Q: What chemical problem does this site pose?

A: The target, a STAS/SEC14 domain-containing protein from Mesorhizobium, offers a largely helical site where leucines, methionines and aromatic rings lie among charged and polar groups. A binder has to cover the greasy parts without stranding polar groups away from water. All structures and outcomes here are computed predictions, untested by experiment.

Q: The target sequence is: MIEMISAPQNVAAFRVTGTVTADDYDRVIPAIEAKLSDHKDIGVLTDLTDFEDMTAGALRRDLQYGLSKLGELHRFKRAAVISDKQWIKAATEMTDALFPQIEARVFPEDEKAQALKWVAGVQ

The starting minibinder, of 67 residues, is: SSDELLDELVEILMKNGIAKHFFEAFEAFNGNPSEFVEFVMEYEGKDDETVTKRIEELMKKLVKLYQ

A model of the two together, with the target as the first chain:
Amino acid sequence: MIEMISAPQNVAAFRVTGTVTADDYDRVIPAIEAKLSDHKDIGVLTDLTDFEDMTAGALRRDLQYGLSKLGELHRFKRAAVISDKQWIKAATEMTDALFPQIEARVFPEDEKAQALKWVAGVQ
Amino acid sequence: SSDELLDELVEILMKNGIAKHFFEAFEAFNGNPSEFVEFVMEYEGKDDETVTKRIEELMKKLVKLYQ
């Protein structure tokens, strides 16, 4: 399940719990598009702390939407992920030169307020 | 077609048991999918060069079609 969570106006923030399905993207996609409609540049925060699994349909929706935004990546200035998993921290260390348009960072669960503040610092 | 390539990518990720980690890595740094695939495959202990190369090829083809 993916739910919207409280965030600054220029941030699309989500909490992911349990199994993610294709239906979750019926809420996620309009939420991101509304933020893009209201702001030139946005931040995205994804809380993966309680993420467990996803369906093939969910993966398809996520990949397709991401691919559809390739021409607008410059509008996604910052991406914050909330996770305590060490392999995710290791994965982000590989990104520092690959997509210079997007700053991406991983924050532990106890730093969620810091993550929201950082991801909102987009201009 | 882009639909056929996307369906194959989803199938291969699910079939090889790497979909969750691929999703987490994709959300975490939104970077070059080639480097993510190698990292995920190594983390899962699956050192399957053929599968890794096919996923990388599919991602490159999809990016080209959607640009």

How do they meet?

A: The binder's first helix lies along target Leu59, Arg60 and Leu63. A loop carrying binder Phe23 and Glu24 meets target Phe51, the third and fourth helices cover target Trp87 through Thr95, and the fifth reaches target Leu67. Each design is made from the best so far, the incumbent, and compared with it.

Q: What happens with binder Lys20 to Phe, Phe29 to Val and Phe36 to Asn?

A: This design is predicted to bind worse. Phe20, in the second helix, adds target Glu52, but Val29 loses target Met94 and Asn36 only grazes target Thr95. Removing two rings plausibly thins the hydrophobic cover, though no mutation is isolated.

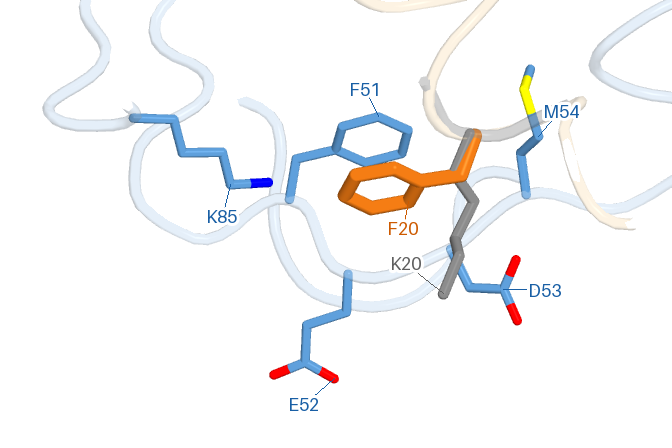
Binder Lys20 to Phe near target Phe51, Glu52 and Asp53, with the old side chain gray, the new one orange and target residues blue. Only one of the repeated predictions is pictured each time, with dashes for its possible hydrogen bonds; the description keeps to bonds found in a majority of the models.

Q: And Lys20 to Gly alone?

A: Predicted binding is about the same, so the incumbent stays. Glycine gives up target Asp53 and most contact with target Phe51, while binder Phe23 gains target Leu48. The lysine seems dispensable in this pose.

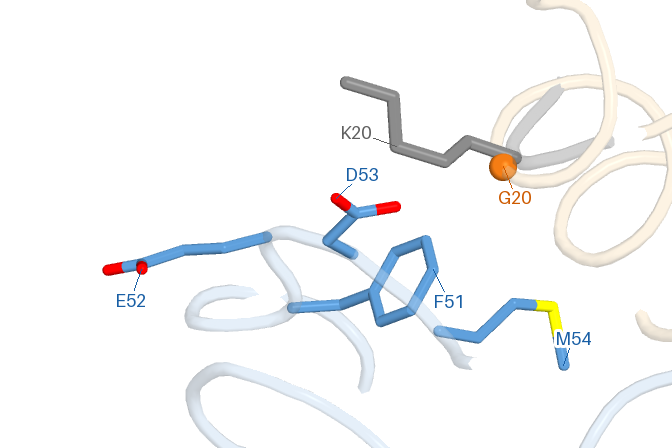
Binder Lys20 to Gly near target Phe51 and Asp53.

Q: What about Glu27 to Pro, in the binder's third helix?

A: It is predicted to bind better and becomes the incumbent. The glutamate sits close to target Asp62, acid against acid, whereas proline is neutral and merely brushes target Ala79. Binder Phe23 also trades target Asp62 for Val16 and Val20, better company for a ring. Relief of charge repulsion is a likely explanation.

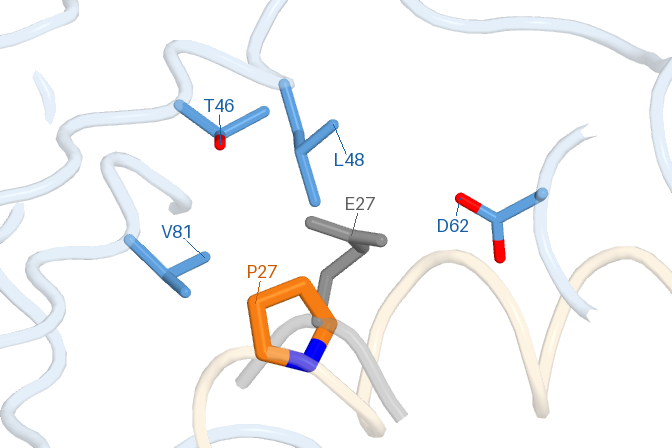
Binder Glu27 to Pro with target Thr46, Leu48, Asp62 and Val81.

Q: With Pro27 carried forward, how do Leu6 to Gln, Met14 to Trp and Tyr43 to Leu fare?

A: By the model, the design is far less likely to bind. In the first helix, Gln6 keeps target Leu63 but loses Arg60 and Gln64, and Trp14 keeps target Ala56 but loses Thr55 and Leu59. Leu43 still meets target Trp87. A polar amide and a bulky ring may fit poorly where pliable nonpolar chains lie, but their shares cannot be separated.

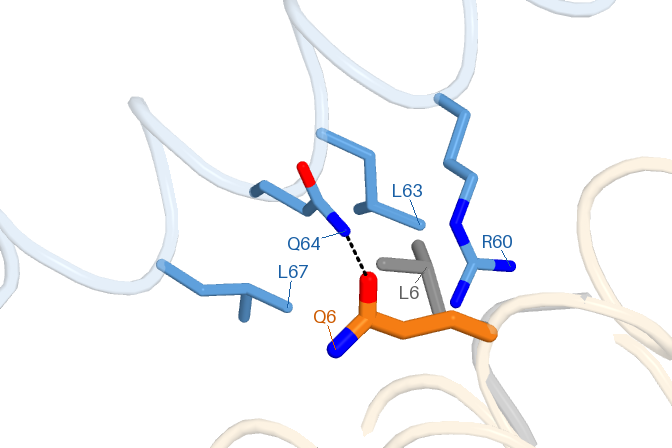
Binder Leu6 to Gln beside target Arg60, Leu63 and Gln64.

Q: What does Tyr43 to Glu do in the binder's fourth helix?

A: It leaves predicted binding essentially unchanged and is not kept. Glutamate rests against target Trp87 as tyrosine does, so this pose apparently needs no ring there.

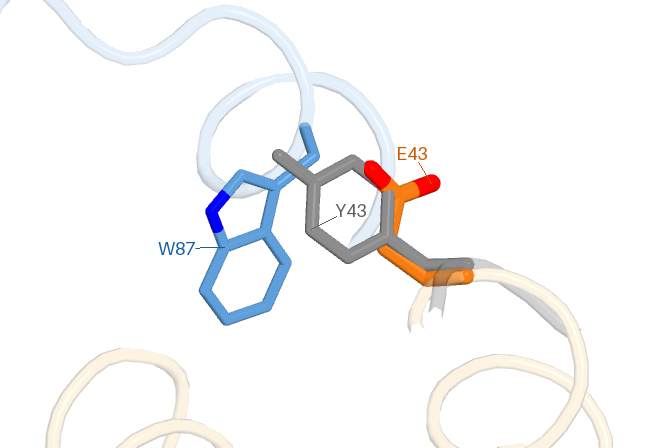
Binder Tyr43 to Glu beside target Trp87.

Q: And Asp3 to Pro, near the start of the binder?

A: The model finds it about as likely to bind, and Asp3 stays. A salt bridge to target Arg60 dwindles to a glancing contact. Binder Asp7 also pairs with that arginine in the starting design, which may soften the loss.

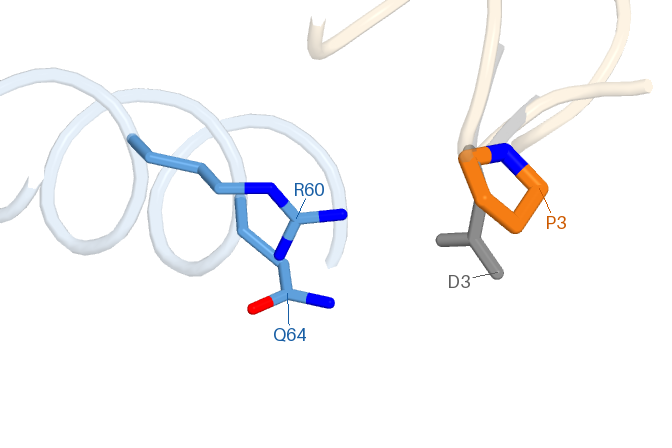
Binder Asp3 to Pro near target Arg60 and Gln64.

Q: What comes of Phe23 to Asn, Pro27 to Ile and Phe29 to Met?

A: The combination is predicted to bind worse. Asn23 hydrogen-bonds to target Asp62 but abandons target Val16, Val20, Leu48 and Phe51. Ile27 makes only faint contacts, and Met29 adds target Met94. The new hydrogen bond probably cannot repay removing a ring from a hydrophobic cluster, though the other mutations may contribute.

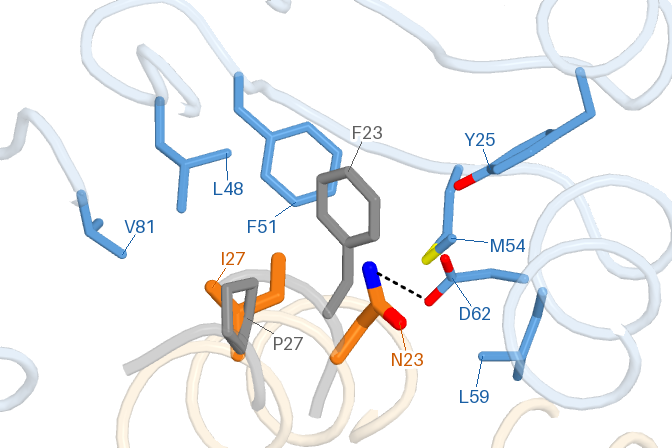
Binder Phe23 to Asn and Pro27 to Ile among target Leu48, Phe51, Met54 and Asp62.

Q: How about Tyr43 to Phe?

A: Predicted binding holds level, and the incumbent stands. The ring still lies on target Trp87, suggesting that the hydroxyl adds little. Binder Asn30 loses target Ile102 at no evident cost.

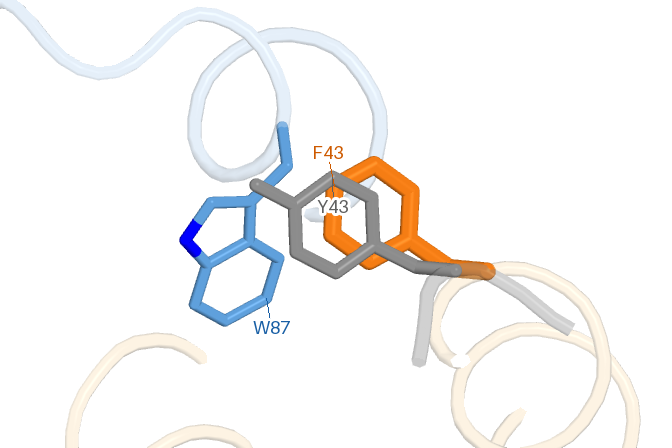
Binder Tyr43 to Phe beside target Trp87.

Q: What about Leu6 to Asn, Ala19 to Met and Lys20 to Phe?

A: This design is predicted to bind far worse. The model cannot place it reliably, so there are no new contacts to explain the result. In the incumbent, Leu6 covers target Arg60, Leu63 and Gln64, Ala19 skims target Met54 and Leu59, and Lys20 hydrogen-bonds to the backbone of target Glu52.

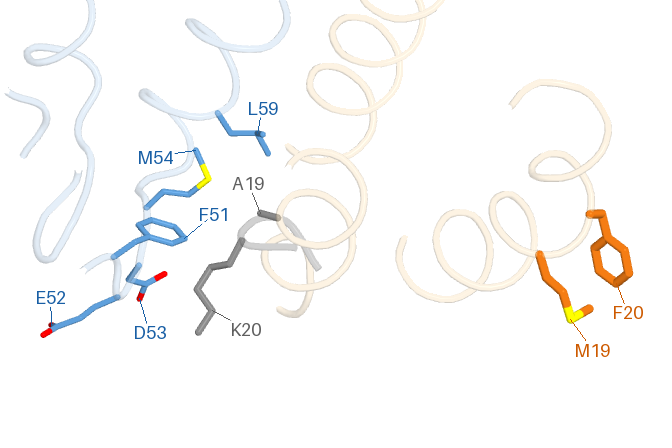
Binder Lys20 to Phe and Ala19 to Met, laid onto the incumbent's pose near target Phe51, Glu52 and Met54.

Q: And Leu13 to Gln, Glu24 to Arg and Val63 to Arg in the binder?

A: Binding becomes less likely, by the model. The pose shifts, and position 24 loses its salt bridge to target Lys85 along with its packing against target Leu48, Phe51, Trp87 and Ile88. Gln13 retains target Leu59, while Arg63 loosens from target Leu70. Reversing a charge beside a lysine may be part of the cost.

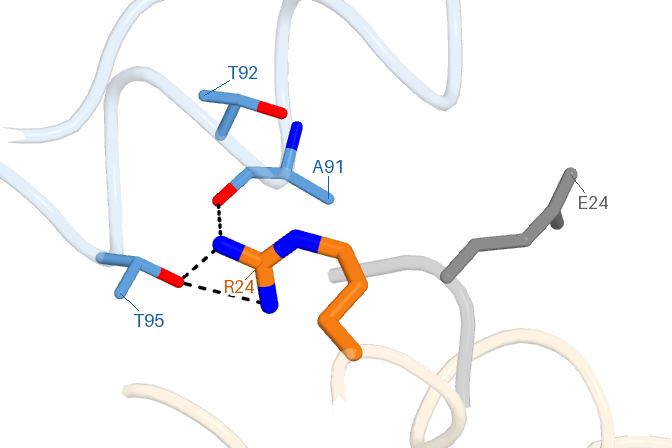
Binder Glu24 to Arg near target Ala91, Thr92 and Thr95, with the old binder laid onto the new pose.

Q: What follows from Glu24 to Gln, Phe26 to Val and Gly31 to Ala?

A: The design is predicted to bind better, and all three mutations join Pro27 in the incumbent. In a shifted pose, Gln24 gives up the salt bridge to target Lys85 for a hydrogen bond to target Thr46 and a backbone hydrogen bond to target Asp62. In the third helix, Val26 nestles against target Leu63, Gly66 and Leu67, where phenylalanine has no steady partner. Ala31 meets target Leu98 and Phe99, the latter scarcely reached by glycine. A neutral amide and compact nonpolar groups seem to suit this arrangement, but the credit is shared.

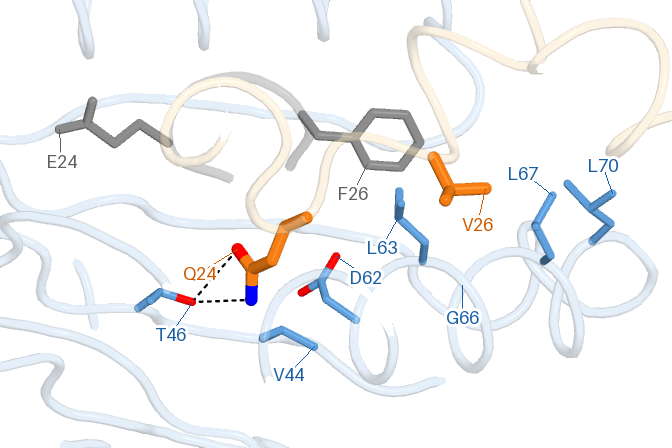
Binder Glu24 to Gln and Phe26 to Val near target Thr46, Asp62, Leu63 and Leu67, with the old binder laid onto the new pose.

Q: From there, what do Val10 to Phe, Ala19 to Ile and Phe23 to Tyr do?

A: They make binding far less likely, by the model. Tyr23 loses target Ile2, Thr46, Leu48 and Phe51. Phe10 reaches target Leu63 and Ile19 settles on target Leu59, but binder Leu9 and Leu13 lose those same partners. Added bulk may displace the first helix, and a hydroxyl may be unwelcome in the mostly nonpolar pocket.

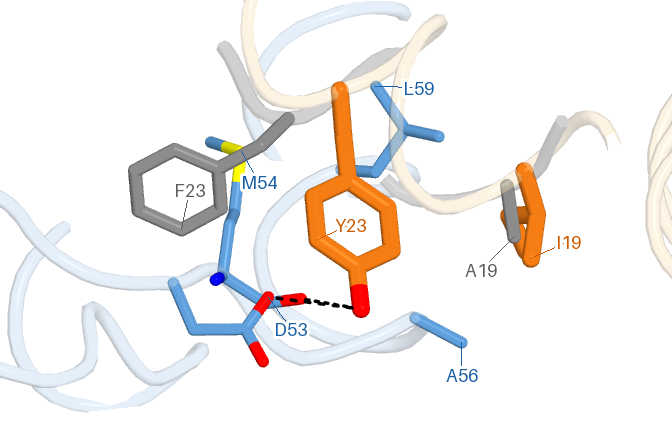
Binder Phe23 to Tyr and Ala19 to Ile near target Met54, Ala56 and Leu59, with the old binder laid onto the new pose.

Q: How do Gln24 to Leu, Val26 to Phe and Pro27 to Glu fare?

A: Worse binding is predicted. Leu24 touches target Leu48 but loses the hydrogen bonds, and Phe26 keeps only target Gly66. Pro27 now sits among target Leu73, Phe99 and Ile102, whereas glutamate just grazes the leucine. A charge probably suits that greasy patch poorly, though any of these losses could matter.

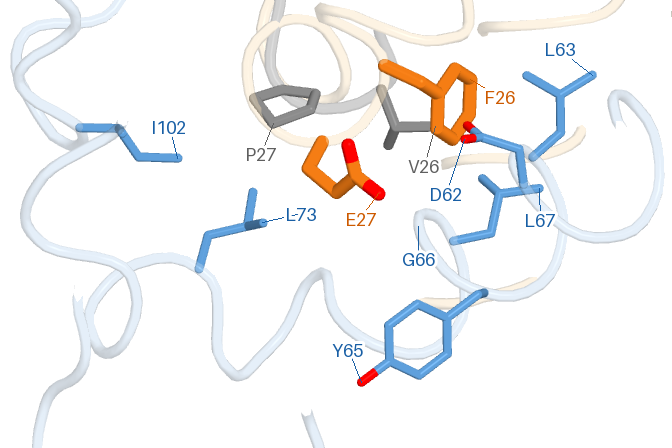
Binder Val26 to Phe and Pro27 to Glu near target Gly66, Leu67, Leu73 and Ile102.

Q: And Met14 to Arg, Gln24 to Ser and Ala28 to Ile?

A: That design is predicted to bind far worse. Arg14 gains a hydrogen bond to the backbone of target Met54 but loses target Leu59. Ser24 keeps the backbone bond to target Asp62 but seems too short for target Thr46, which binder Phe23 also loses. Ile28 adds target Phe99 to Thr95. The gains apparently fail to cover the losses.

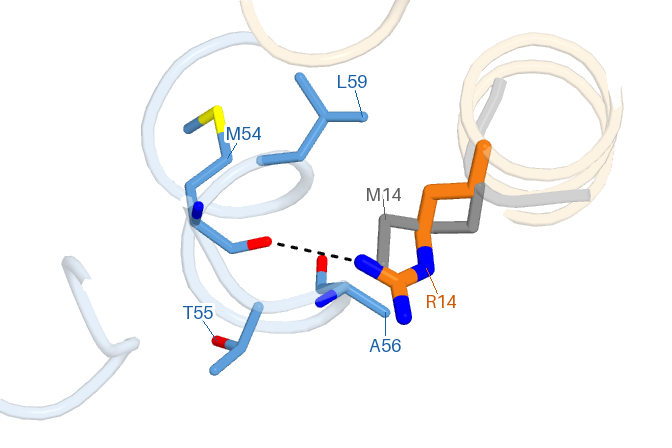
Binder Met14 to Arg beside target Met54, Thr55, Ala56 and Leu59.

Q: What does Tyr43 to Glu do on this incumbent?

A: Here it is far less likely to bind, by the model. Glutamate hardly reaches target Trp87, binder Lys20 loses that tryptophan too, and binder Phe23 and Gln24 both lose target Thr46. The same mutation is neutral on the earlier incumbent, so the shifted pose seems to depend on the ring as a brace. Tolerance in one background need not transfer to another.

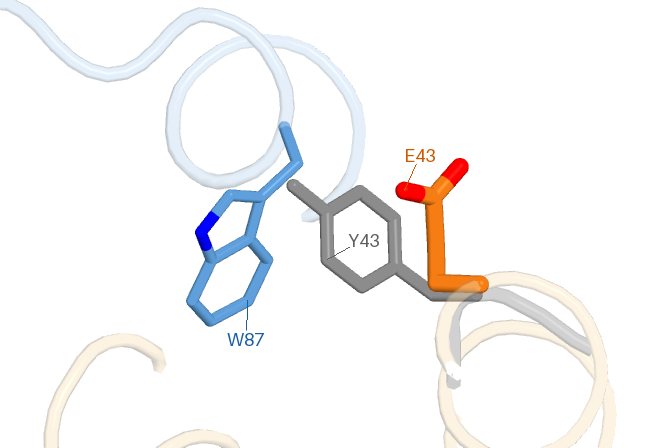
Binder Tyr43 to Glu with target Trp87.

Q: What about binder Val10 to Lys, Lys20 to Glu and Leu62 to Lys?

A: Predicted binding is far worse. No trustworthy pose emerges, so the cause is uncertain. In the incumbent, Val10 lies on target Ala56, Leu59 and Arg60, Lys20 on target Phe51 and Trp87, and Leu62 on target Leu67. Burying new charges there would presumably be costly.

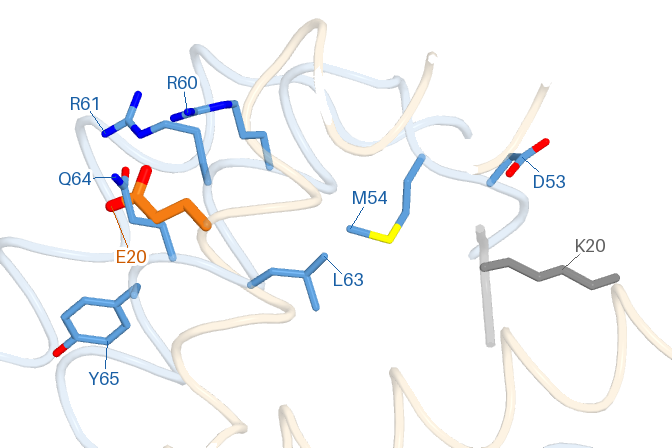
Binder Lys20 to Glu, laid onto the incumbent's pose, with target Asp53, Met54 and Arg60.

Q: Which design is best overall?

A: The incumbent carrying Glu24 to Gln, Phe26 to Val, Glu27 to Pro and Gly31 to Ala is predicted to bind far better than the start, with a confidently modelled interface.

Its sequence is: SSDELLDELVEILMKNGIAKHFFQAVPAFNANPSEFVEFVMEYEGKDDETVTKRIEELMKKLVKLYQ

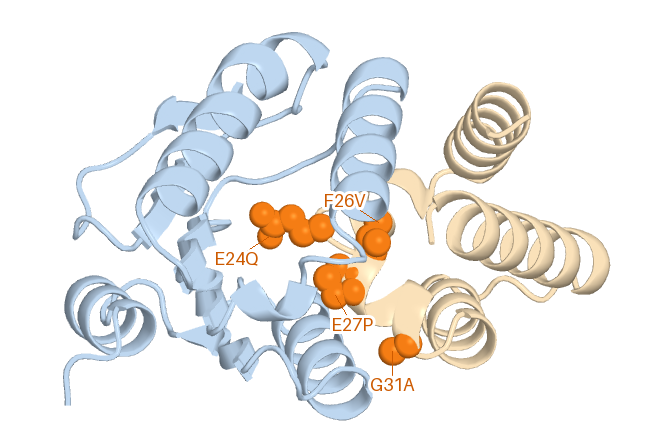
The whole final complex, with the target pale blue, the binder pale orange and side chains that differ from the start as orange spheres.

Q: What does this target want from a binder?

A: The predictions favor a broad nonpolar face with a few well-placed polar groups. Binder Leu6, Leu9, Val10, Leu13 and Met14 cover the target helix around Leu59 and Leu63. In the binder's loop, Phe23 fills the pocket by target Leu48, Phe51 and Met54, while neutral Gln24 hydrogen-bonds to target Thr46. Compact nonpolar residues at binder positions 26, 27 and 31 meet target Leu67, Leu73 and Phe99, and the final pose favors a ring at binder position 43 against target Trp87.

The predictions disfavor an acid at binder position 27 and, in the final pose, at 43, both seen through single mutations. More tentatively, since the mutations come in groups, they disfavor polar or oversized replacements on the first helix's nonpolar face, polar groups at binder position 23, and loss of the Gln24 amide.